Two kinds of surface met at this site, and a binder had to satisfy both. One was a greasy face built from leucines, an isoleucine and small alanines, which rewards side chains that fit closely and exclude water. Beside it lay strands and a chain terminus bearing arginines, which attract acidic groups but penalize a charge left buried without a partner. The target was the DUF721 domain-containing protein of Corticibacter populi, and the binder was a 64-residue miniprotein. Structures and outcomes alike were computed, not measured: each effect on binding was inferred from how a structure prediction model judged the interface.

Target sequence: MRLEQIVQRSPLLAQLAQQAGQAARLLELVRPLLPVALRSTVQAGPVEGEQWCLIVPNSAAAAKLRHLSPDLLAHLQAHWQAQRAASAPGQDPASALPTLPRITQLRLRIGSAQGQPPVAGEQK

Starting binder sequence: SEEIIMIIRLMSFIEFYVDEAYEKVEKGEMSEEEYREFVKQMGELYAILMKALREAIKEEEENQ

Computed backbone of the complex, before any changes:
């Protein structure tokens, strides 16, 4: 059964897919600010309120990301402000374009970035 | 493939929400009974996604 069919049959899974898409967009915004070593290993976790969770593979990555957090938050805030300015004059808040939420805190969680076997061909 | 990537994201989100629910139990914000029902529901979704992931990987390997 294809993922699209599964999502259509489960409202809860459809809601999770929306949240996952939002998190992926946030990660793409901050990815250029990350050191090269972190760009492929950091995963986007969900947003809860104004807190965005980032998943990292180990404590060394967490420490590096924590050091960068003020810069990441400043970048996200600037994007959020630009997003508001683009929709403010003469437009209702119900603009059709999906907008990213305001993020004021980052939460770091150490976890498996994949949680499943590698899929980039058989390496073993 | 985009399908494999999305499945992995959904499974990761389920794992995150289960961990968050456990933290709520420790804080007294969720009862153990509520937690058990939530984990059961998330486990059912996770199993469906795991099956879909295995099928998607197998299909990609056959089409290489």
């Amino acid at each position: 059964m294809r993922l699209e069919q599964i999502v259509q049959r489960s409202p809860l899974l459809a809601q999770l897919a929306q949240q996952a898409g939002q998190a992926a967009r946030l990660l793409e915004l901050v990815r250029p600010l990350l050191p090269v070593a972190l760009r492929s290993t950091v995963q986007a976790g969900p947003v809860e309120g104004e807190q965005w969770c980032l998943i990292v593979p180990n404590s060394a990555a967490a420490a590096k990301l924590r050091h960068l957090s003020p810069d990441l938050l400043a970048h996200l805030q600037a994007h959020w402000q630009a997003q508001r300015a683009a929709s403010a004059p003469g437009q209702d808040p119900a603009s059709a374009l999906p907008t990213l939420p305001r993020i004021t805190q980052l939460r770091l969680r150490i976890g498996s970035a994949q949680g499943q076997p590698p899929v980039a061909g058989e390496q073993k | 493939s985009e399908e494999i990537i999305m499945i992995i994201r959904l499974m990761s989100f389920i794992e995150f929400y289960v961990d968050e629910a456990y933290e709520k139990v420790e804080k007294g914000e969720m009862s153990e009974e509520e937690y058990r029902e939530f984990v059961k529901q998330m486990g059912e979704l996770y199993a469906i996604l795991m099956k879909a992931l295995r099928e998607a990987i197998k299909e990609e390997e056959e089409n290489q």

In the starting model, two binder helices lay against the target. Helix 1 placed L10 on the target's L3, L16 and A17, F13 on its Q19, A20, A23, G45 and P46, and F16 on its P46, C53 and R109. Helix 2 set L45 on the target's L12, I48 on I6 and L49 on L13. Charged contacts framed this core: binder E3 and E59 both paired with the target's R2, and binder E23 with R109.

The first variant carried the mutation E23->D, on the outward side of helix 1. It was expected to be a stronger binder than the starting design and became the working design. E23 had formed a salt bridge with the target's R109, and D23 formed it too, with a side chain one carbon shorter. Binder E20 no longer sat close to the target's like-charged E48, which may have helped, although the salt bridge between binder E59 and the target's R2 was also lost.

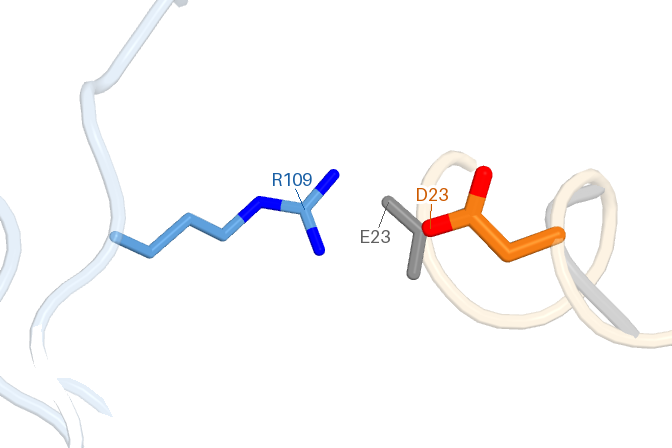
E23->D beside R109 of the target, with the old side chain in gray, the new one in orange, the target's residues in blue, and the old binder laid onto the new pose. Throughout, dashed lines are the polar contacts of just the one model drawn; the text goes by what most predictions agree on, which may be fewer bonds.

The next variant combined three mutations: E3->Y and F13->E in helix 1, and L45->P in helix 2. It was expected to be a far weaker binder, so the working design stood. Before the change, E3 held the target's R2 and made an H-bond to the backbone of L3, F13 filled a largely apolar patch around A20 and P46, and L45 covered L12. Afterwards the model could not place the binder with confidence, leaving no new contacts to interpret. A proline within a helix and a charge in a greasy patch are both plausible causes, but the three effects could not be separated.

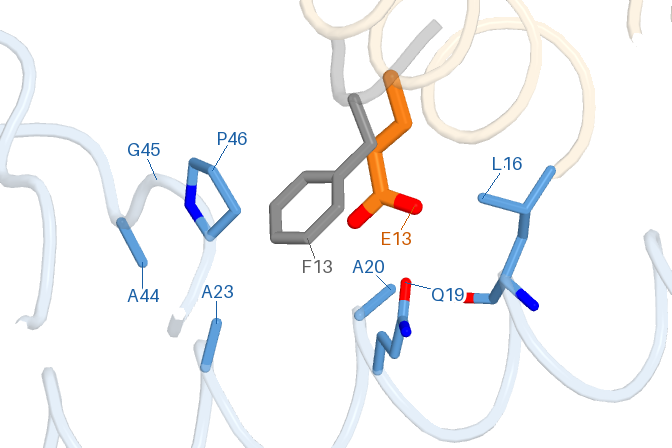
F13->E, with L16, Q19, A20, A23, A44, G45 and P46 of the target.

L45->A was then tried alone, on the face of helix 2 that met the target's first helix. This variant was expected to be a weaker binder and was set aside. L45 had rested on the target's L12, whereas the much smaller A45 reached L13 instead. The loss of apolar surface could account for part of the decline. Salt bridges from binder E20 and D23 to the target's R109 also disappeared, and E20 again lay near E48, so the damage was not confined to the mutated position.

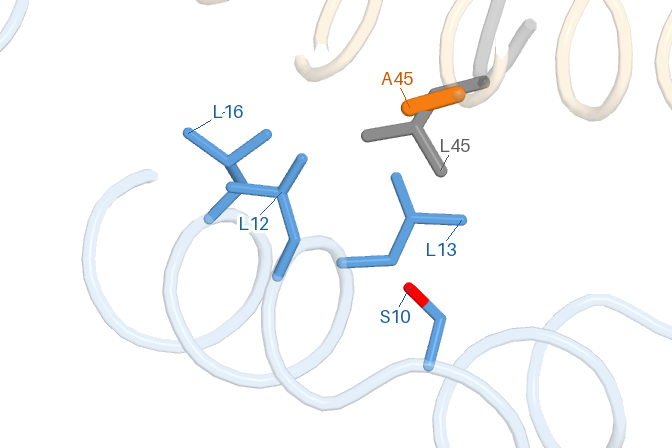
L45->A, with S10, L12, L13 and L16 of the target.

In the following variant, E15->Y replaced an acid in helix 1 with an aromatic ring. It was expected to be a far weaker binder, and the working design was kept. E15 had made an H-bond to the backbone of the target's G115, in a loop. Y15 lay against P117 instead, and binder E20 came close to the like-charged E48. The bulk of the ring, together with the lost polar contact, may have suited this loop poorly.

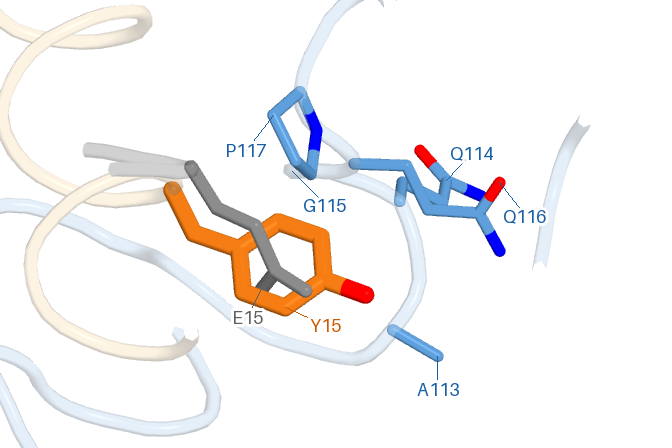
E15->Y, with A113, Q114, G115, Q116 and P117 of the target.

R36->K exchanged one positively charged side chain for another in helix 2. The variant was expected to bind about as well as the working design, which was not replaced. R36 had no lasting contact with the target, and K36 only grazed A120. With the charge preserved and so little touching, a negligible effect was unsurprising.

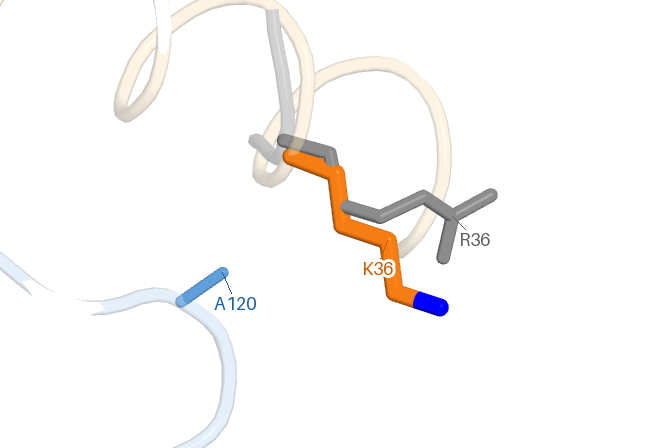
R36->K, with A120 of the target.

Three mutations came together next: E15->K and D19->P in helix 1, and A52->G in helix 2. The combination was expected to be a far weaker binder and was not carried forward. In the working design E15 bonded to the backbone of G115, D19 lay at the edge of the target's R109 and K124, and A52 made slight contact with M1 and I6. None of the three replacements could be placed reliably in the new model. Proline tends to break a helix and glycine to loosen one, so a disturbed scaffold was a reasonable suspicion, but no single mutation could be blamed.

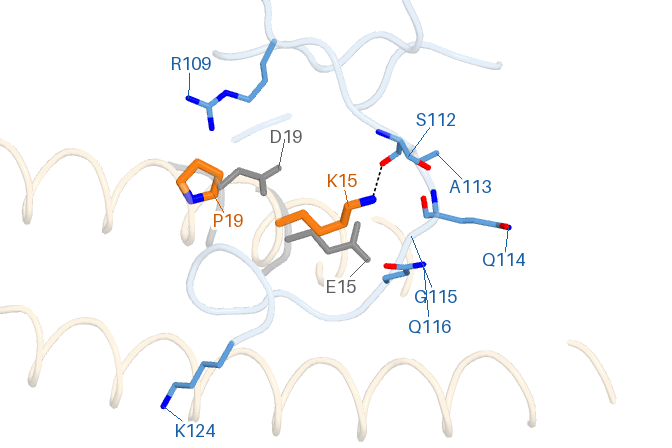
E15->K and D19->P, with R109, S112, A113, G115 and K124 among the target residues shown.

M6->A shortened a side chain near the start of helix 1. This variant was expected to be a stronger binder, and it became the new working design. M6 had lain against the target's L3, while A6 scarcely reached it. Binder E59 regained its salt bridge with the target's R2. The local contacts did not explain the gain, since apolar contact was lost at the mutated position itself; at most, they suggested that a long side chain was not needed there.

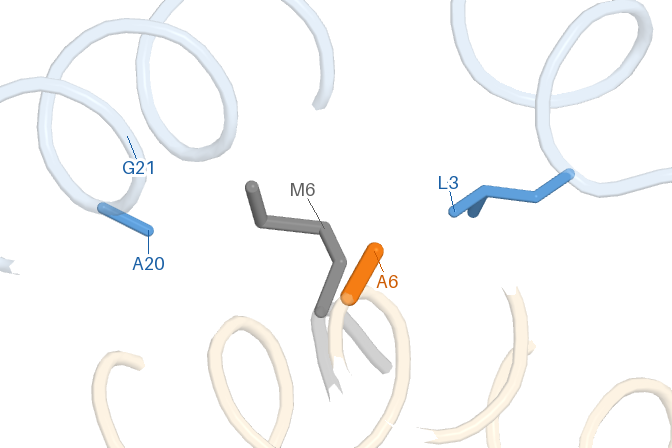
M6->A, with L3, A20 and G21 of the target.

I48->T introduced a hydroxyl group on helix 2, facing the target's I6. The variant was expected to be neither better nor worse, and the working design remained. Both I48 and T48 rested on I6. Threonine keeps a methyl group and a branched shape, which may have been enough to preserve this contact.

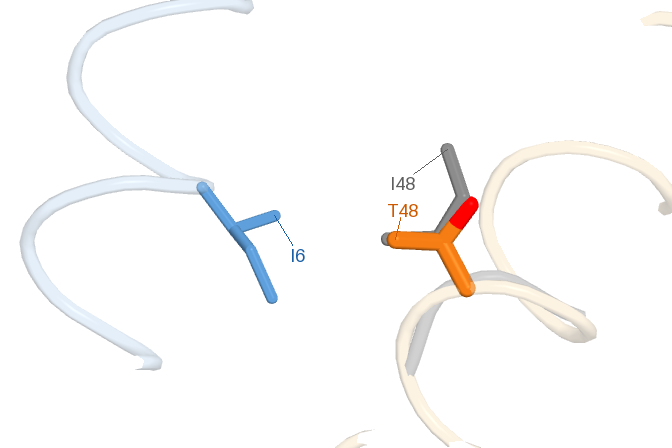
I48->T, with I6 of the target.

R9->Y placed a ring on helix 1 where an arginine had been. It was expected to be a weaker binder and was dropped. R9 had rested on the target's A24. Y9 made more contacts, not fewer: H-bonds to the backbone of A20 and A44, and packing against A20, P117 and P118. Meanwhile binder I14 gained contact with L16, and binder V39 lost P118. These contacts did not explain the decline, and the variant showed that a longer list of contacts need not mean stronger predicted binding.

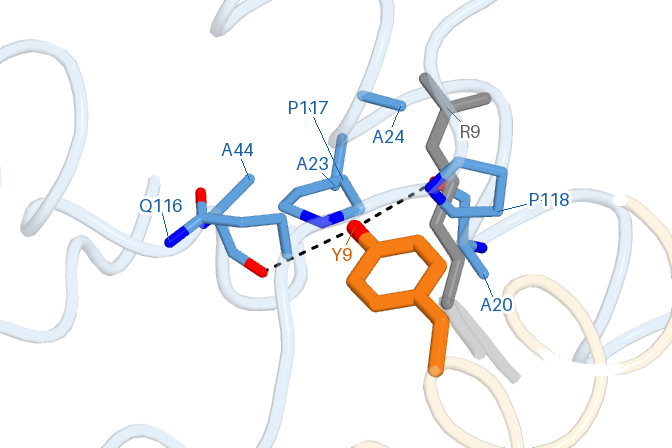
R9->Y, with A20, A24, A44, P117 and P118 among the target residues shown.

D23->S returned to the acidic position opposite the target's R109, this time removing the charge. The variant was expected to be a weaker binder, and D23 was retained. The salt bridge from D23 to R109 vanished, and S23 found no steady partner on the target. Binder D19 formed a salt bridge with R109 in its place, yet this did not restore the predicted strength. Together with the earlier E23->D result, this suggested that a negative charge at position 23 was useful.

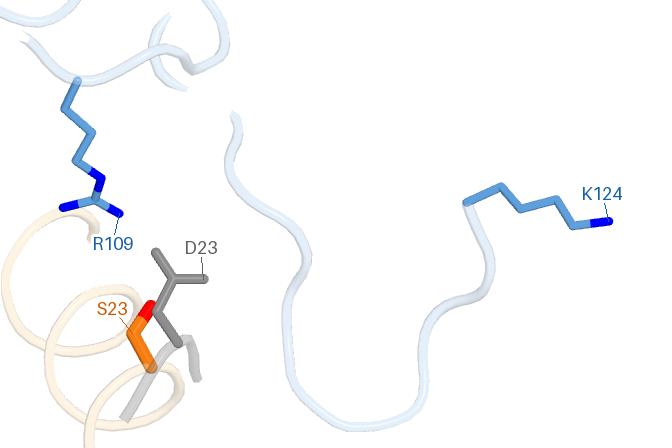
D23->S, with R109 and K124 of the target.

L10->T put a smaller, partly polar side chain in the middle of helix 1. The variant was expected to be a stronger binder and was adopted as the working design. L10 had touched the target's L3, L16 and A17; T10 kept L16 and A17 but gave up L3. Binder I14 now also rested on L16. A compact side chain may have fitted better against this part of the target's helix, although the contacts alone did not prove it.

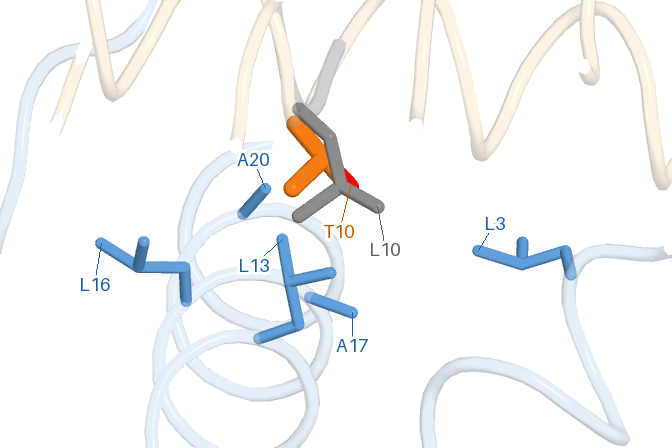
L10->T, with L3, L13, L16, A17 and A20 of the target.

Another triple variant followed, with I7->G, F13->E and Y22->N all in helix 1. It was expected to be a far weaker binder, leaving the working design unchanged. I7 had covered the target's L3, F13 had occupied the patch around Q19, A20, A23, G45 and P46, and Y22 had both packed on Q123 and formed an H-bond with it. After the mutations the binder had no dependable position. Losing apolar side chains and bringing a charge to the greasy patch could both have contributed, but their shares remained unknown.

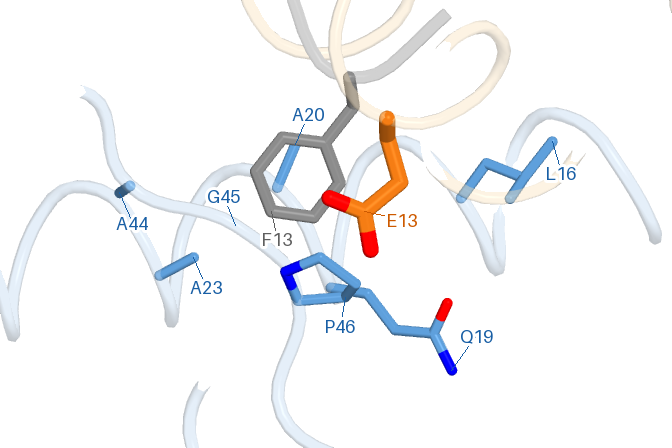
F13->E, with L16, Q19, A20, A23, A44, G45 and P46 of the target.

The next variant joined F13->I and Y17->H in helix 1 with L45->A in helix 2. It was expected to be a stronger binder and became the working design. I13 still covered the target's Q19, A20 and P46 but released A23 and G45. H17 kept the H-bond to Q19 while losing the packing of Y17 on L16 and P46. A45 kept L13 and gave up L12, and binder I48 gained L13. E15 lost its H-bond to the backbone of G115, so that bond was not indispensable. L45->A alone had weakened an earlier working design, so its effect may have depended on its surroundings; the gain belonged to the combination, not to any one member.

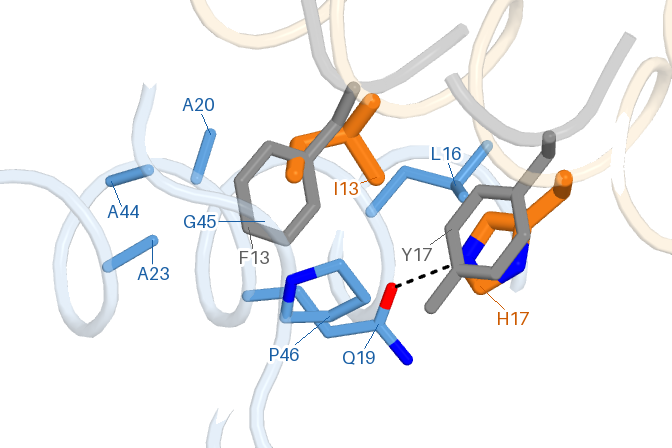
F13->I and Y17->H, with L16, Q19, A20, A23, A44, G45 and P46 of the target.

I8->L rearranged the branching of an apolar side chain in helix 1. The variant was expected to be an equal binder, and I8 stayed. Neither side chain had a steady contact with the target, though binder E3 gained some packing on R2. Two side chains of the same size and greasiness, both away from the interface, gave little reason for a change.

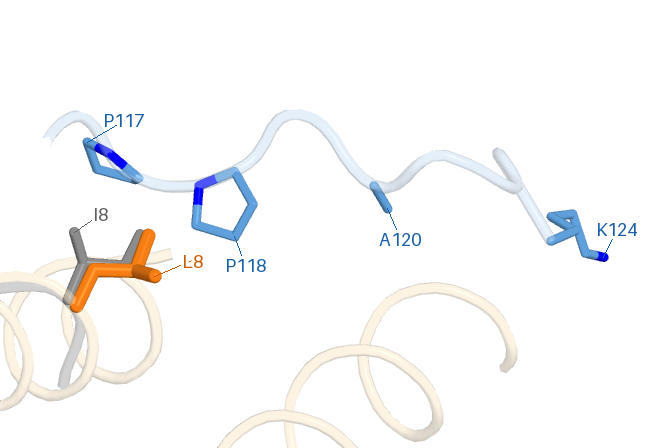
I8->L, with P117, P118, A120 and K124 of the target.

I7->W enlarged a side chain that faced the target's first helix. It was expected to be a weaker binder, and the working design was retained. I7 had rested on L3 alone, whereas W7 spread over R2, L3 and I6. Elsewhere, binder E55 lost its H-bond to the backbone of M1, and E59 lost its salt bridge with R2. The large ring system may have displaced these neighbors, offsetting its own added contact.

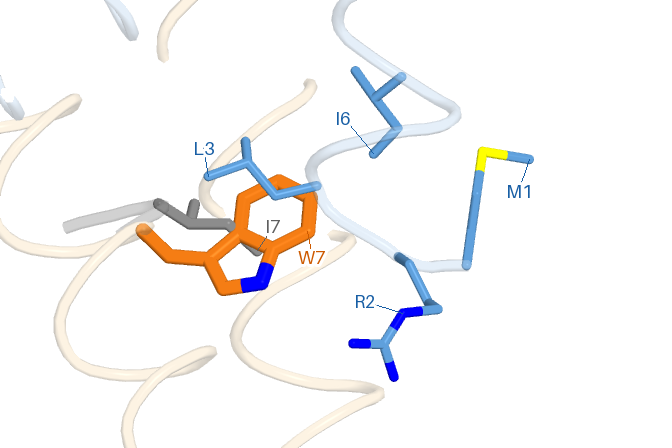
I7->W, with M1, R2, L3 and I6 of the target.

D19->L swapped an acid for an apolar side chain in helix 1. The variant was expected to perform on a par with the working design, which was kept. Both D19 and L19 only brushed the target's R109. So marginal a contact probably left the charge at this position with little influence, particularly while D23 still faced the same arginine.

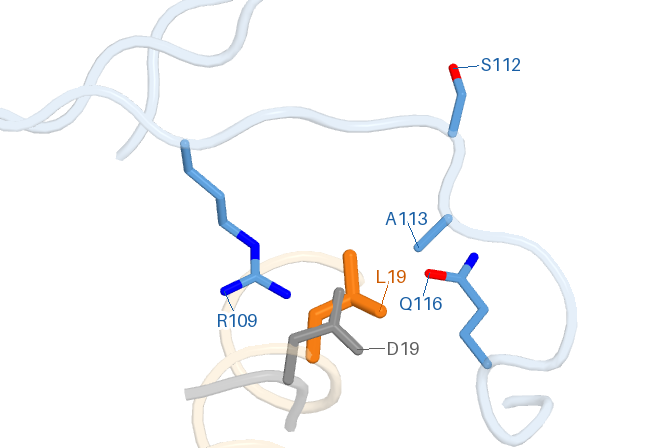
D19->L, with R109, S112, A113 and Q116 of the target.

S12->G removed a small polar side chain from helix 1. No meaningful change in binding was expected, and S12 was kept. It had made only slight contact with the target's Q43, and G12 made no lasting contact at all. Glycine can loosen a helix, but no such cost appeared in the prediction.

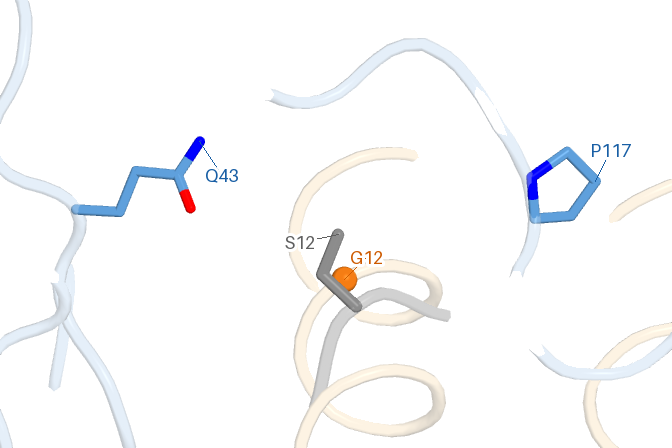
S12->G, with Q43 and P117 of the target.

E59->Q neutralized an acid near the end of helix 2. The variant was expected to be no stronger or weaker, and the mutation was not adopted. E59 had formed a salt bridge with the target's R2, while Q59 had no steady contact. Binder E3 also paired with R2 in the working design, which may have made the second acid dispensable.

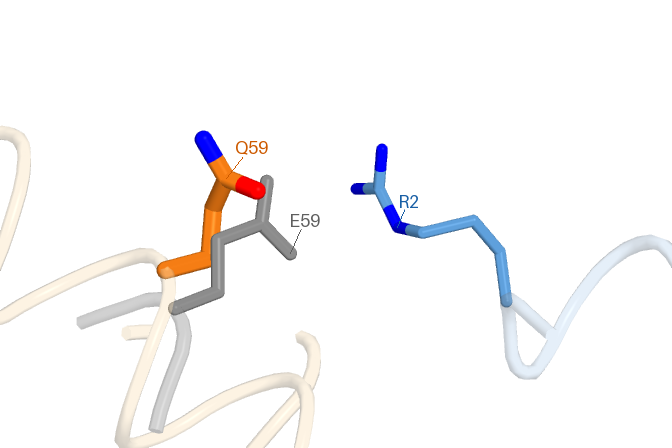
E59->Q, with R2 of the target.

The best design overall was therefore the one that gained F13->I, Y17->H and L45->A on top of E23->D, M6->A and L10->T. It was expected to be a far stronger binder than the starting design, and its modelled interface was confident.

Final binder sequence: SEEIIAIIRTMSIIEFHVDEAYDKVEKGEMSEEEYREFVKQMGEAYAILMKALREAIKEEEENQ

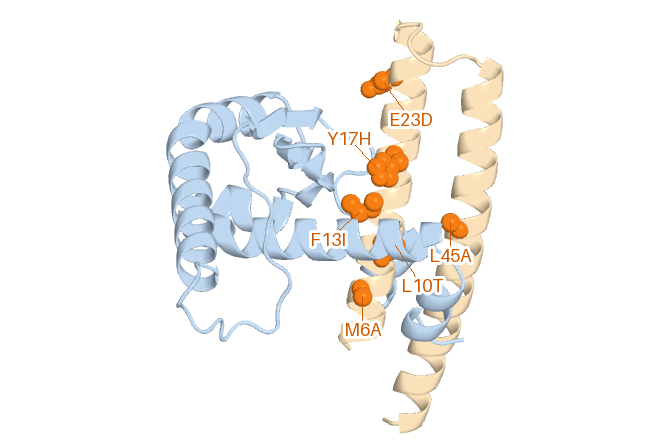
The whole final complex, with the target in pale blue, the binder in pale orange, and the side chains that differ from the start as orange spheres.

Taken together, the predictions favored a binder with a closely fitted apolar core and a few well-placed acids. On helix 1, position 7 called for a medium-sized apolar side chain over the target's L3: tryptophan was predicted to be worse, and glycine appeared only in a failed combination. Position 10 favored threonine over leucine against L16 and A17, and position 6 favored alanine over methionine. Bulk was therefore not an advantage at every greasy contact.

Position 13 needed an apolar side chain over A20 and P46. Isoleucine served there within a successful combination, while glutamate appeared in two combinations that were both predicted to be far weaker. Histidine at 17 kept the H-bond to Q19, but its own contribution was never isolated. F16, resting on P46, C53, I55 and R109 in the final model, was never varied, so its importance remained an inference from its contacts.

For the target's R109, the predictions favored an acid at position 23, with aspartate better than glutamate and serine worse than aspartate. Binder E20 also paired with R107 and R109 in the final model, though it was not tested. At position 15, tyrosine was best avoided; lysine was seen only in a poor combination, so its own effect stayed open. Arginine at 9 was preferred to tyrosine.

On helix 2, the apolar row formed by positions 45, 48 and 49 met the target's I6 and L13. Position 48 tolerated threonine, while alanine at 45 was unfavorable alone but acceptable in the final combination. The acid at 59 appeared dispensable, and positions 8, 12, 19 and 36 tolerated the single changes tried. Proline within either helix was a sensible thing to avoid, although it was only ever tested alongside other mutations.